# A nanobody against NusG, one mutant at a time

The starting design is a nanobody modelled against the antitermination protein NusG from Bacteroidota, which it meets with its CDR2 and CDR3 loops.

Target sequence: MSTKWYAIYTRPRWEKKVHGLLSQKGIESYCPLNKIRRKWSDRIKLIEEPLFKSYVFVKVTDEDRTAVRMTNGVVNFVYWNGKPGVIKDKEIQSIQKFLGEYENVSLIKMDLQKDDRVVVAAGPLMDQEGKVIEVKNKVAKVVIESLGYILVADIDKNNLISI

Starting nanobody: AVQLQASGGGFVQPGGSLRLSCAASGFTFSSYSMGWFRQAPGKEREFVSYIGDIFDYTYYADSVKGRFTISRDNSKNTVYLQMNSLRAEDTATYYCAKAEDNYDTDDDEPYYYWGQGTQVTVSS

Predicted starting complex, target first:
Amino acid sequence: MSTKWYAIYTRPRWEKKVHGLLSQKGIESYCPLNKIRRKWSDRIKLIEEPLFKSYVFVKVTDEDRTAVRMTNGVVNFVYWNGKPGVIKDKEIQSIQKFLGEYENVSLIKMDLQKDDRVVVAAGPLMDQEGKVIEVKNKVAKVVIESLGYILVADIDKNNLISI
Amino acid sequence: AVQLQASGGGFVQPGGSLRLSCAASGFTFSSYSMGWFRQAPGKEREFVSYIGDIFDYTYYADSVKGRFTISRDNSKNTVYLQMNSLRAEDTATYYCAKAEDNYDTDDDEPYYYWGQGTQVTVSS
């Protein structure tokens, strides 16, 4: 009865609320947040928005599934191609590391069935363990195979922000 | 500019089916969640269905669950609504919508940008 990371669907815009409600129940969850700096009048506002909209990750056993489903704003667990949407611990760690180092992150969808050669712009490309794989044209990337997405950030914009 | 053109409406008898289409342009379609809304004369616009940009997530109003199916084709920049087992109360103008995700508020729903609608009439 080991825990695994699963993906769950939430109602639209309920990602942060669901994470908070799960935490109140003592259920480990992760809502990856993308830091966006937006100019507002004469000031800069930092916004933290979900990177994966309508999704939250939970680390649970099969026995915890009902408690997760009964949480307000949870729609259901995710299934991909008839299999549970399980995410590797290393992939969760890679997302956490990337979002800790970079702001204004974007996603690129991988089509692993049609074209497993994703054109990678220059910049770091992190492997599943969060190590940088490629640096070219000042763009950082990390591949999250279980999700089928690449996280991307502009290094120069992030260097100016993270002073 | 963002353009959303809904089509495929028409007249149908109760129990019938229609398929709505919404052609999108002026934005990176695959990066945005999309939705369908409807408005009957003299009533407020109501949510019908939502499709996510990630993992093909779908979400439905209770009144249409099991009868309507939302889908999208990112290669054609098009979102669809398959409407089966239609009822008189489904009569409305149907609008497709682009979800704007403004997470600097505590609102319970996305903000939406929406275009022109297509009329669906269910009557004998």

In CDR2, Ile54 and Phe55 lie on a hydrophobic target patch that includes Phe52, Trp80 and Tyr149, while the binder's Tyr50, Tyr57 and Tyr59 gather around target Pro12. The acidic CDR3 faces target Arg13, Lys17 and Lys53.

Numbering is sequential along each chain rather than by an antibody scheme. All structures and binding effects here are computed, not observed. Each mutant is made from the incumbent, the best nanobody so far.

## 1. Y103R/D108P

In CDR3, Tyr103 rests against target Arg13, Glu15, Glu49, Pro50 and Lys53 and hydrogen-bonds to Glu15, while Asp108 forms a salt bridge with target Lys17. Should the binder carry Y103R/D108P, its predicted affinity falls sharply. No reliable pose emerges. Losing the ring, losing the bridge or constraining the backbone could each be responsible.

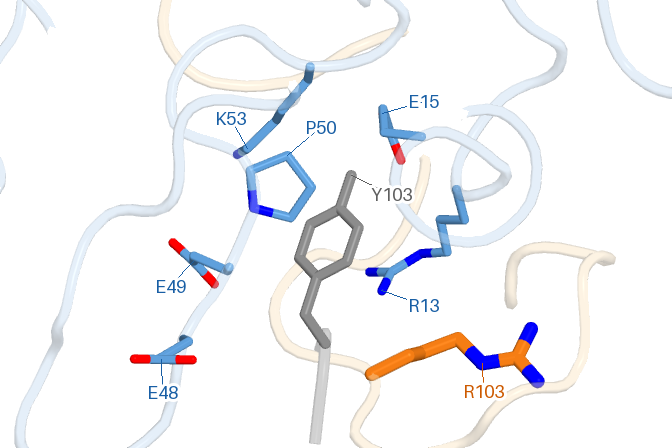
Y103R near target Arg13, Glu15 and Lys53, with the old side chain gray, the new one orange and target residues blue. In every panel, a dashed line is a polar contact in that particular model; the description keeps to bonds found in a majority of the models.

## 2. Y57Q

Tyr57 in CDR2 touches target Tyr9, Pro12, Ser54 and Tyr55 and hydrogen-bonds to the backbone of Thr10. The computed change in binding for Y57Q is a decrease. The binder's placement becomes uncertain, perhaps because glutamine cannot replace the ring's packing in these surroundings.

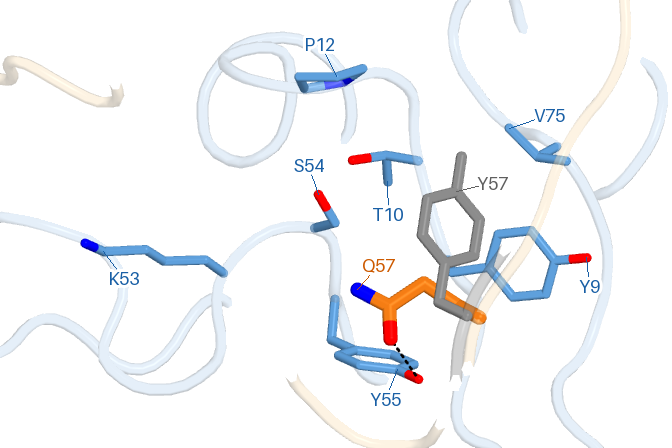
Y57Q among target Tyr9, Thr10, Pro12 and Tyr55.

## 3. D106I

Asp106 in CDR3 has no lasting contact with the target. The modelled interaction of the D106I mutant loses much strength against the incumbent. It has no dependable pose, and direct contacts do not explain the loss.

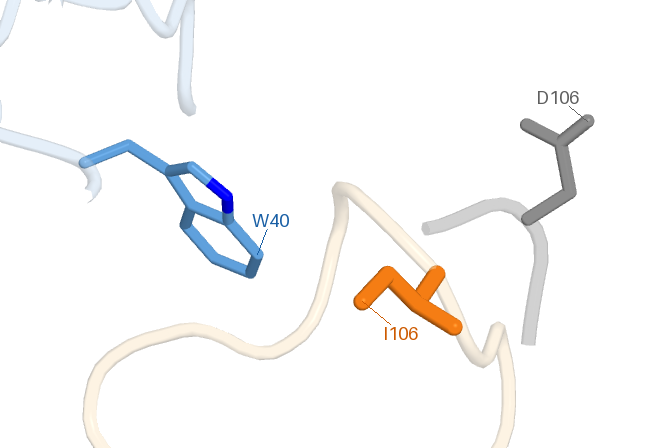
D106I overlaid on the earlier design's pose, with target Trp40.

## 4. F55R/Y57M

Phe55 in CDR2 nestles among target Phe52, Tyr55, Trp80, Leu147 and Tyr149, and binder Tyr57 lies against target Tyr9 and Pro12. Under F55R/Y57M, predicted affinity moves steeply downward. No clear arrangement is found. A charge in the hydrophobic patch is a plausible cause, though neither substitution is tested alone.

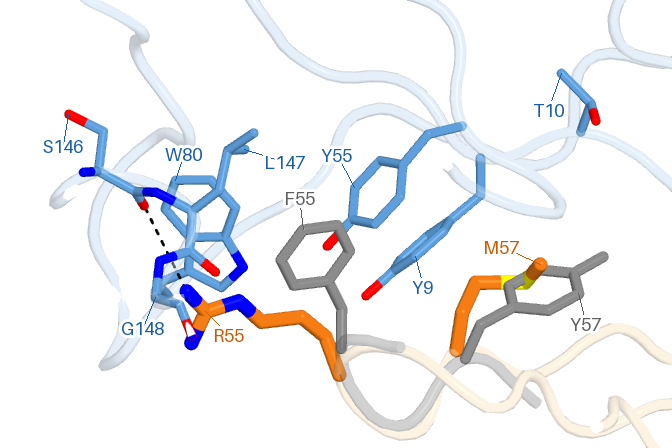
F55R/Y57M with target Tyr9, Tyr55, Trp80 and Leu147.

## 5. D107R/P110Y

In CDR3, Asp107 only grazes target Arg13, whereas Pro110 sits against target Pro12 and Arg13. Should the binder carry D107R/P110Y, its affinity is expected to drop heavily. The pose is unresolved. Repulsion between arginines or the loss of proline's compact ring could contribute.

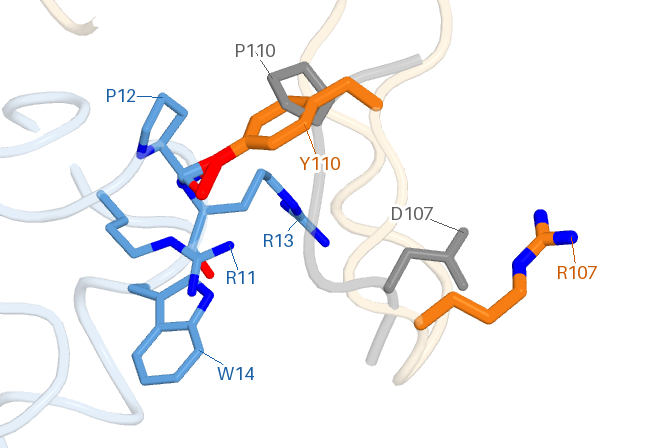
D107R/P110Y beside target Arg11, Pro12, Arg13 and Trp14.

## 6. Y50W/P110A

Tyr50 in CDR2 and Pro110 in CDR3 both touch target Pro12. The predicted change for Y50W/P110A is a large decrease in binding. No trustworthy pose results. Enlarging one side chain and trimming the other may spoil the fit around that target proline.

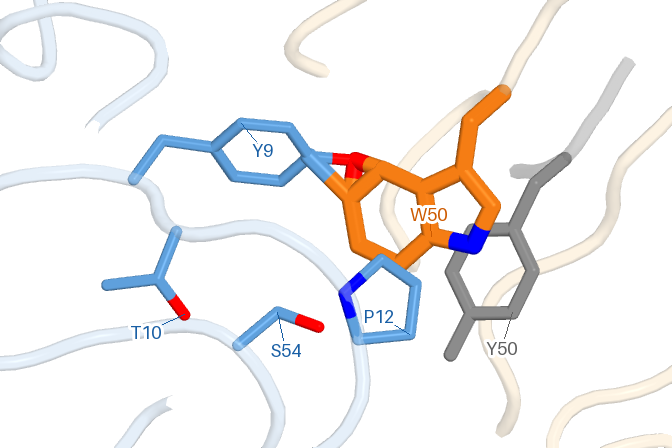
Y50W near target Tyr9, Pro12 and Ser54.

## 7. D101W

Asp101 in CDR3 lies against target Lys53 and forms a salt bridge with it. The modelled interaction of the D101W mutant is far weaker than the incumbent's. Its geometry is uncertain, but tryptophan cannot pair with the charge and may be too bulky here.

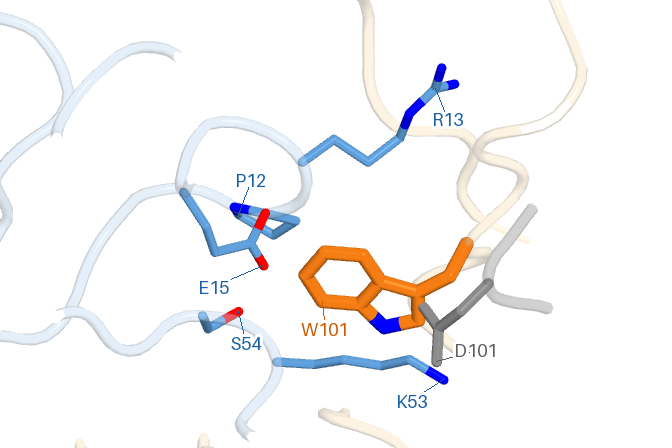
D101W with target Arg13, Glu15 and Lys53.

## 8. D108Q

Binder Asp108 pairs with the charge of target Lys17. Under D108Q, predicted affinity hardly moves. Gln108 hydrogen-bonds to the same lysine, suggesting that a neutral polar partner suffices. With no clear gain, the starting design remains the incumbent.

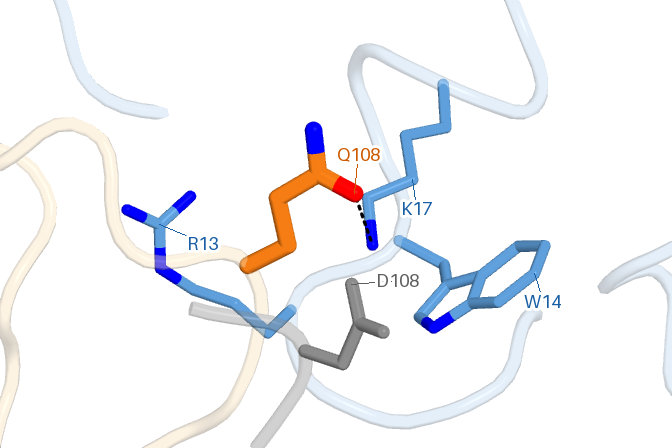
D108Q beside target Arg13, Trp14 and Lys17.

## 9. P110S

Binder Pro110, which rests on target Pro12 and Arg13, now changes alone. Should the binder carry P110S, its computed affinity falls sharply. No convincing pose remains. Proline probably supplies both packing and loop rigidity, which would also fit the losses in the pairs containing tyrosine or alanine here.

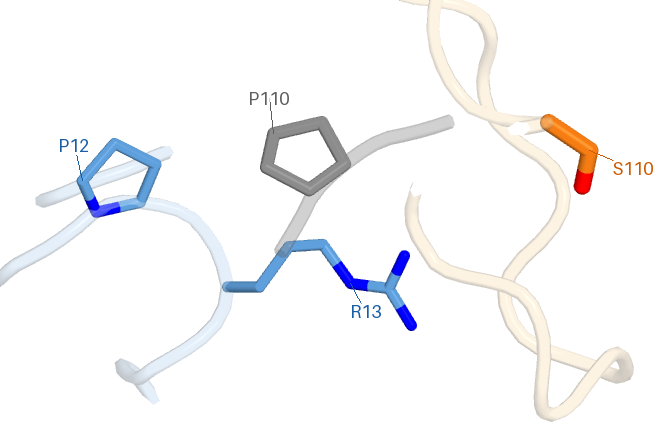
P110S overlaid on the earlier design's pose, with target Pro12 and Arg13.

## 10. D108W/E109Y

In CDR3, Asp108 bridges to target Lys17 and Glu109 brushes target Arg13. The predicted change for D108W/E109Y is a large loss of binding. The binder cannot be placed reliably. Trading acids for bulky rings may suit this basic surface poorly.

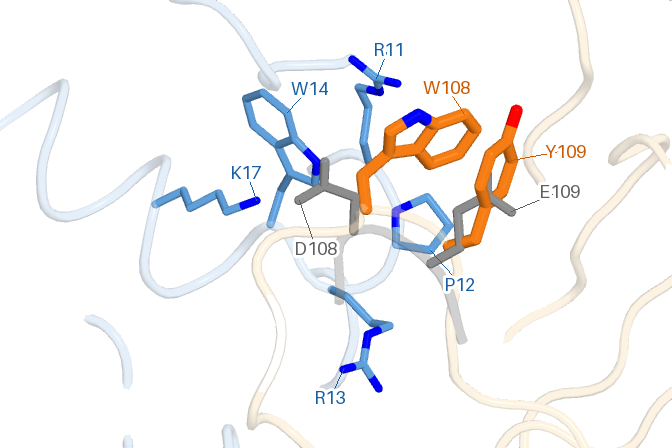
D108W/E109Y near target Arg13, Trp14 and Lys17.

## 11. Y59D

Tyr59 in CDR2 leans on target Arg11, Pro12 and Val75. The Y59D mutant's modelled interaction loses greatly against the incumbent. No firm pose appears. Despite the nearby arginine, a short acid seems a poor replacement for a broad ring.

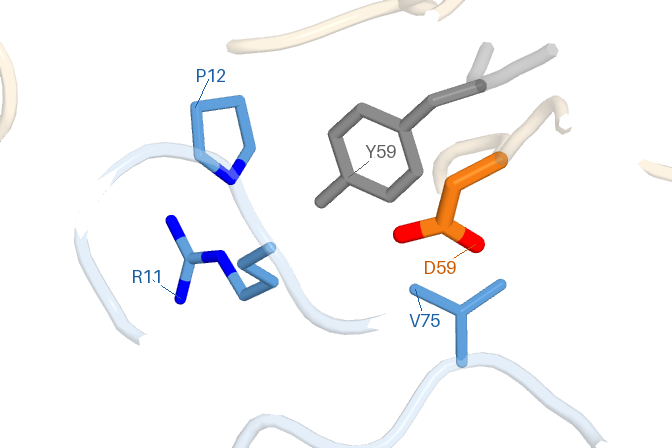
Y59D with target Arg11, Pro12 and Val75.

## 12. G52D

Gly52 in CDR2 has no side chain and makes no consistent target contact. Under G52D, predicted affinity moves upward, and this mutant becomes the incumbent. Asp52 fits against target Tyr9 and Tyr55 and hydrogen-bonds to the latter, probably filling unused space with a suitable polar group.

Its neighbors adjust. The backbone of binder Ile54 gains a hydrogen bond to target Tyr149, while binder Ile54 and Phe55 lose contact with target Phe52. Binder Tyr57 reaches target Val75 and gives up its bond to Thr10.

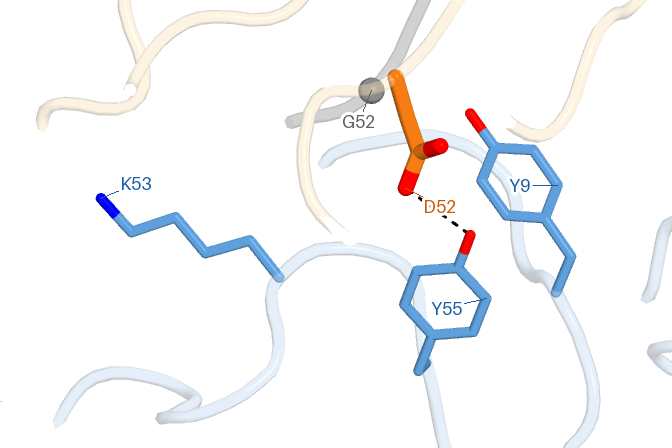
G52D among target Tyr9, Lys53 and Tyr55.

## 13. A99D

Ala99 in CDR3 has no steady partner on the target. Should the binder carry A99D, its predicted affinity rises, making G52D/A99D the incumbent. Asp99 forms a salt bridge with target Arg13, and binder Asn102 gains a hydrogen bond to that residue. The likely benefit is a countercharge for an arginine that the loop already surrounds.

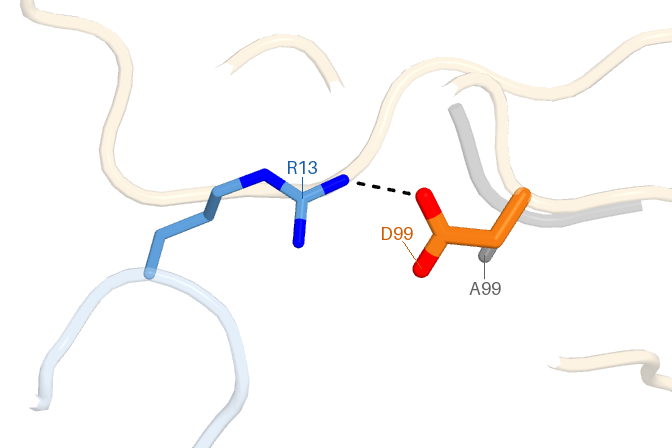
A99D beside target Arg13.

## 14. Y103W

Binder Tyr103 now hydrogen-bonds to target Arg13 and Glu15 and still touches Glu49, Pro50 and Lys53. The computed change for Y103W is a large decrease in binding. The pose is indeterminate. An aromatic ring alone seems insufficient, since tryptophan is larger and lacks tyrosine's hydroxyl.

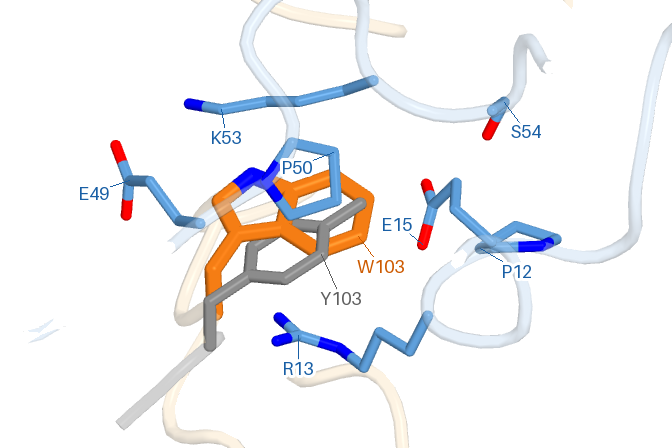
Y103W among target Arg13, Glu15, Pro50 and Lys53.

## 15. D56N/E100R

Asp56 in CDR2 skims target Tyr55 and Lys109, and Glu100 in CDR3 just reaches target Arg13. The D56N/E100R mutant's predicted interaction is much weaker than the incumbent's. No reliable pose is found, and such faint contacts explain little. A less negative binder may match the basic site less well.

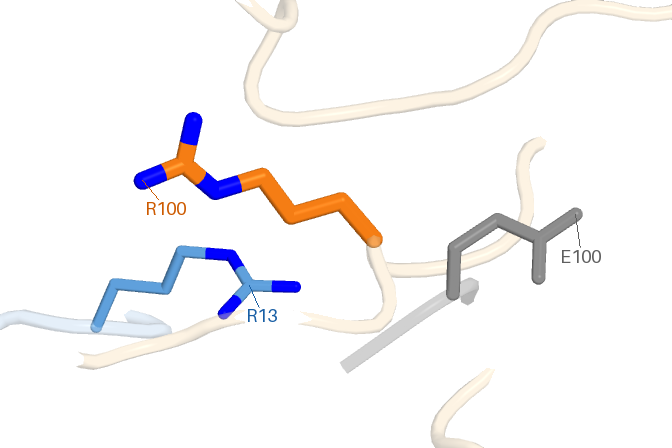
E100R with target Arg13.

## 16. F55D

Binder Phe55 sits against target Tyr55, Trp80, Leu147 and Tyr149. Under F55D, modelled affinity moves far downward. The binder finds no settled position. This patch probably needs a hydrophobic partner, consistent with the earlier pair that placed arginine here.

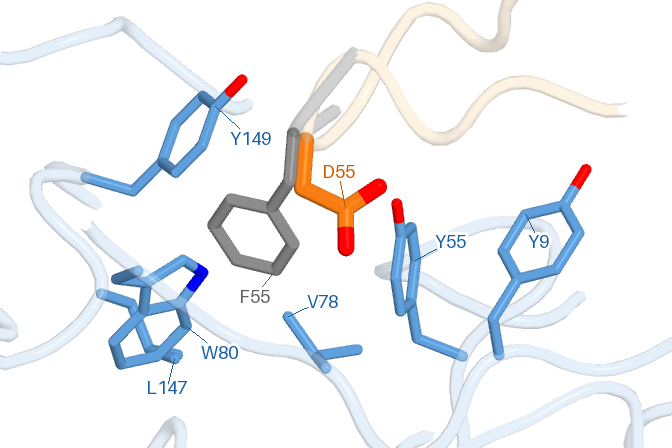
F55D overlaid on the earlier design's pose, with target Tyr55, Trp80, Leu147 and Tyr149.

## 17. Y57Q/D101Q

Binder Tyr57 now touches target Tyr9 and Val75, and binder Asp101 retains its salt bridge with target Lys53. Should the binder carry Y57Q/D101Q, its predicted affinity rises, and both substitutions join the incumbent.

Gln57 makes a backbone hydrogen bond with target Tyr9 and lies against Tyr9, Tyr55 and Val78. Gln101 loses the salt bridge but stays against target Lys53, which binder Ile54 now also touches. Y57Q alone weakens the starting design's predicted binding, so context appears to matter. Asp52 may have made the ring dispensable, but the gain could also come from D101Q.

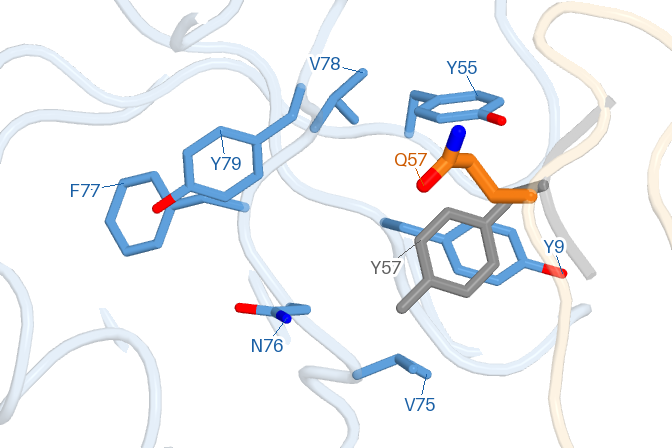
Y57Q among target Tyr9, Tyr55, Val75 and Val78.

## 18. Q57V/D108W

Binder Gln57 engages target Tyr9, Tyr55 and Val78, while binder Asp108 pairs with target Lys17. The predicted change for Q57V/D108W is a large decrease in binding.

Val57 keeps the packing against target Tyr9 and Tyr55 but loses the backbone hydrogen bond and the Val78 contact. Trp108 forfeits the salt bridge and only grazes target Pro12. Binder Ile54 also loses contact with target Phe52 and Lys53, and binder Tyr103 loses its hydrogen bond to target Arg13. Both loops seem disturbed, and neither substitution can be blamed alone.

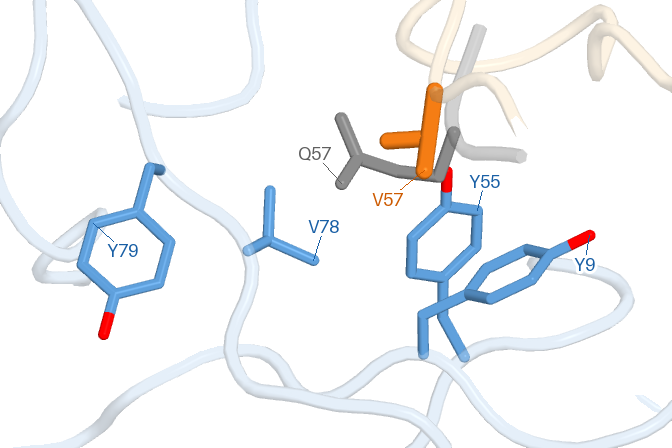
Q57V with target Tyr9, Tyr55, Val78 and Tyr79.

## The final design and what NusG wants

The best design carries G52D/Y57Q/A99D/D101Q. Its interface is modelled with confidence, and its predicted binding is far better than the starting design's.

Final nanobody: AVQLQASGGGFVQPGGSLRLSCAASGFTFSSYSMGWFRQAPGKEREFVSYIDDIFDQTYYADSVKGRFTISRDNSKNTVYLQMNSLRAEDTATYYCAKDEQNYDTDDDEPYYYWGQGTQVTVSS

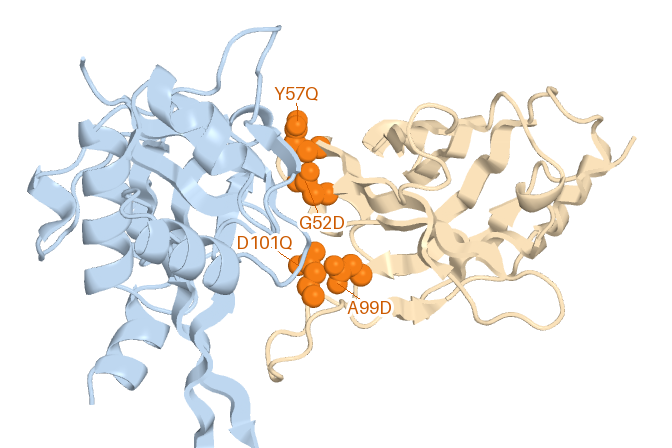
The final complex, with the target pale blue, the binder pale orange and side chains that differ from the start as orange spheres.

In CDR2, the predictions favor hydrophobic Ile54 and Phe55 on the patch around target Tyr149, an aromatic ring at binder position 59, and Asp52 as a hydrogen-bond partner for target Tyr55. Glutamine at binder position 57 is favored in company with the other three substitutions, but not alone.

In CDR3, they favor surrounding target Arg13 with an acid at position 99, tyrosine at 103 and proline at 110. Binder positions 101 and 108 face target lysines and accept aspartate or glutamine in the settings tried.

The predictions argue against a charge at binder position 55 and against tryptophan at 101 or 103. Tryptophan at 50 or 108 and new arginines in CDR3 are also suspect, though seen only in paired substitutions. Even a residue without steady contacts, such as binder Asp106, should not be assumed free to change.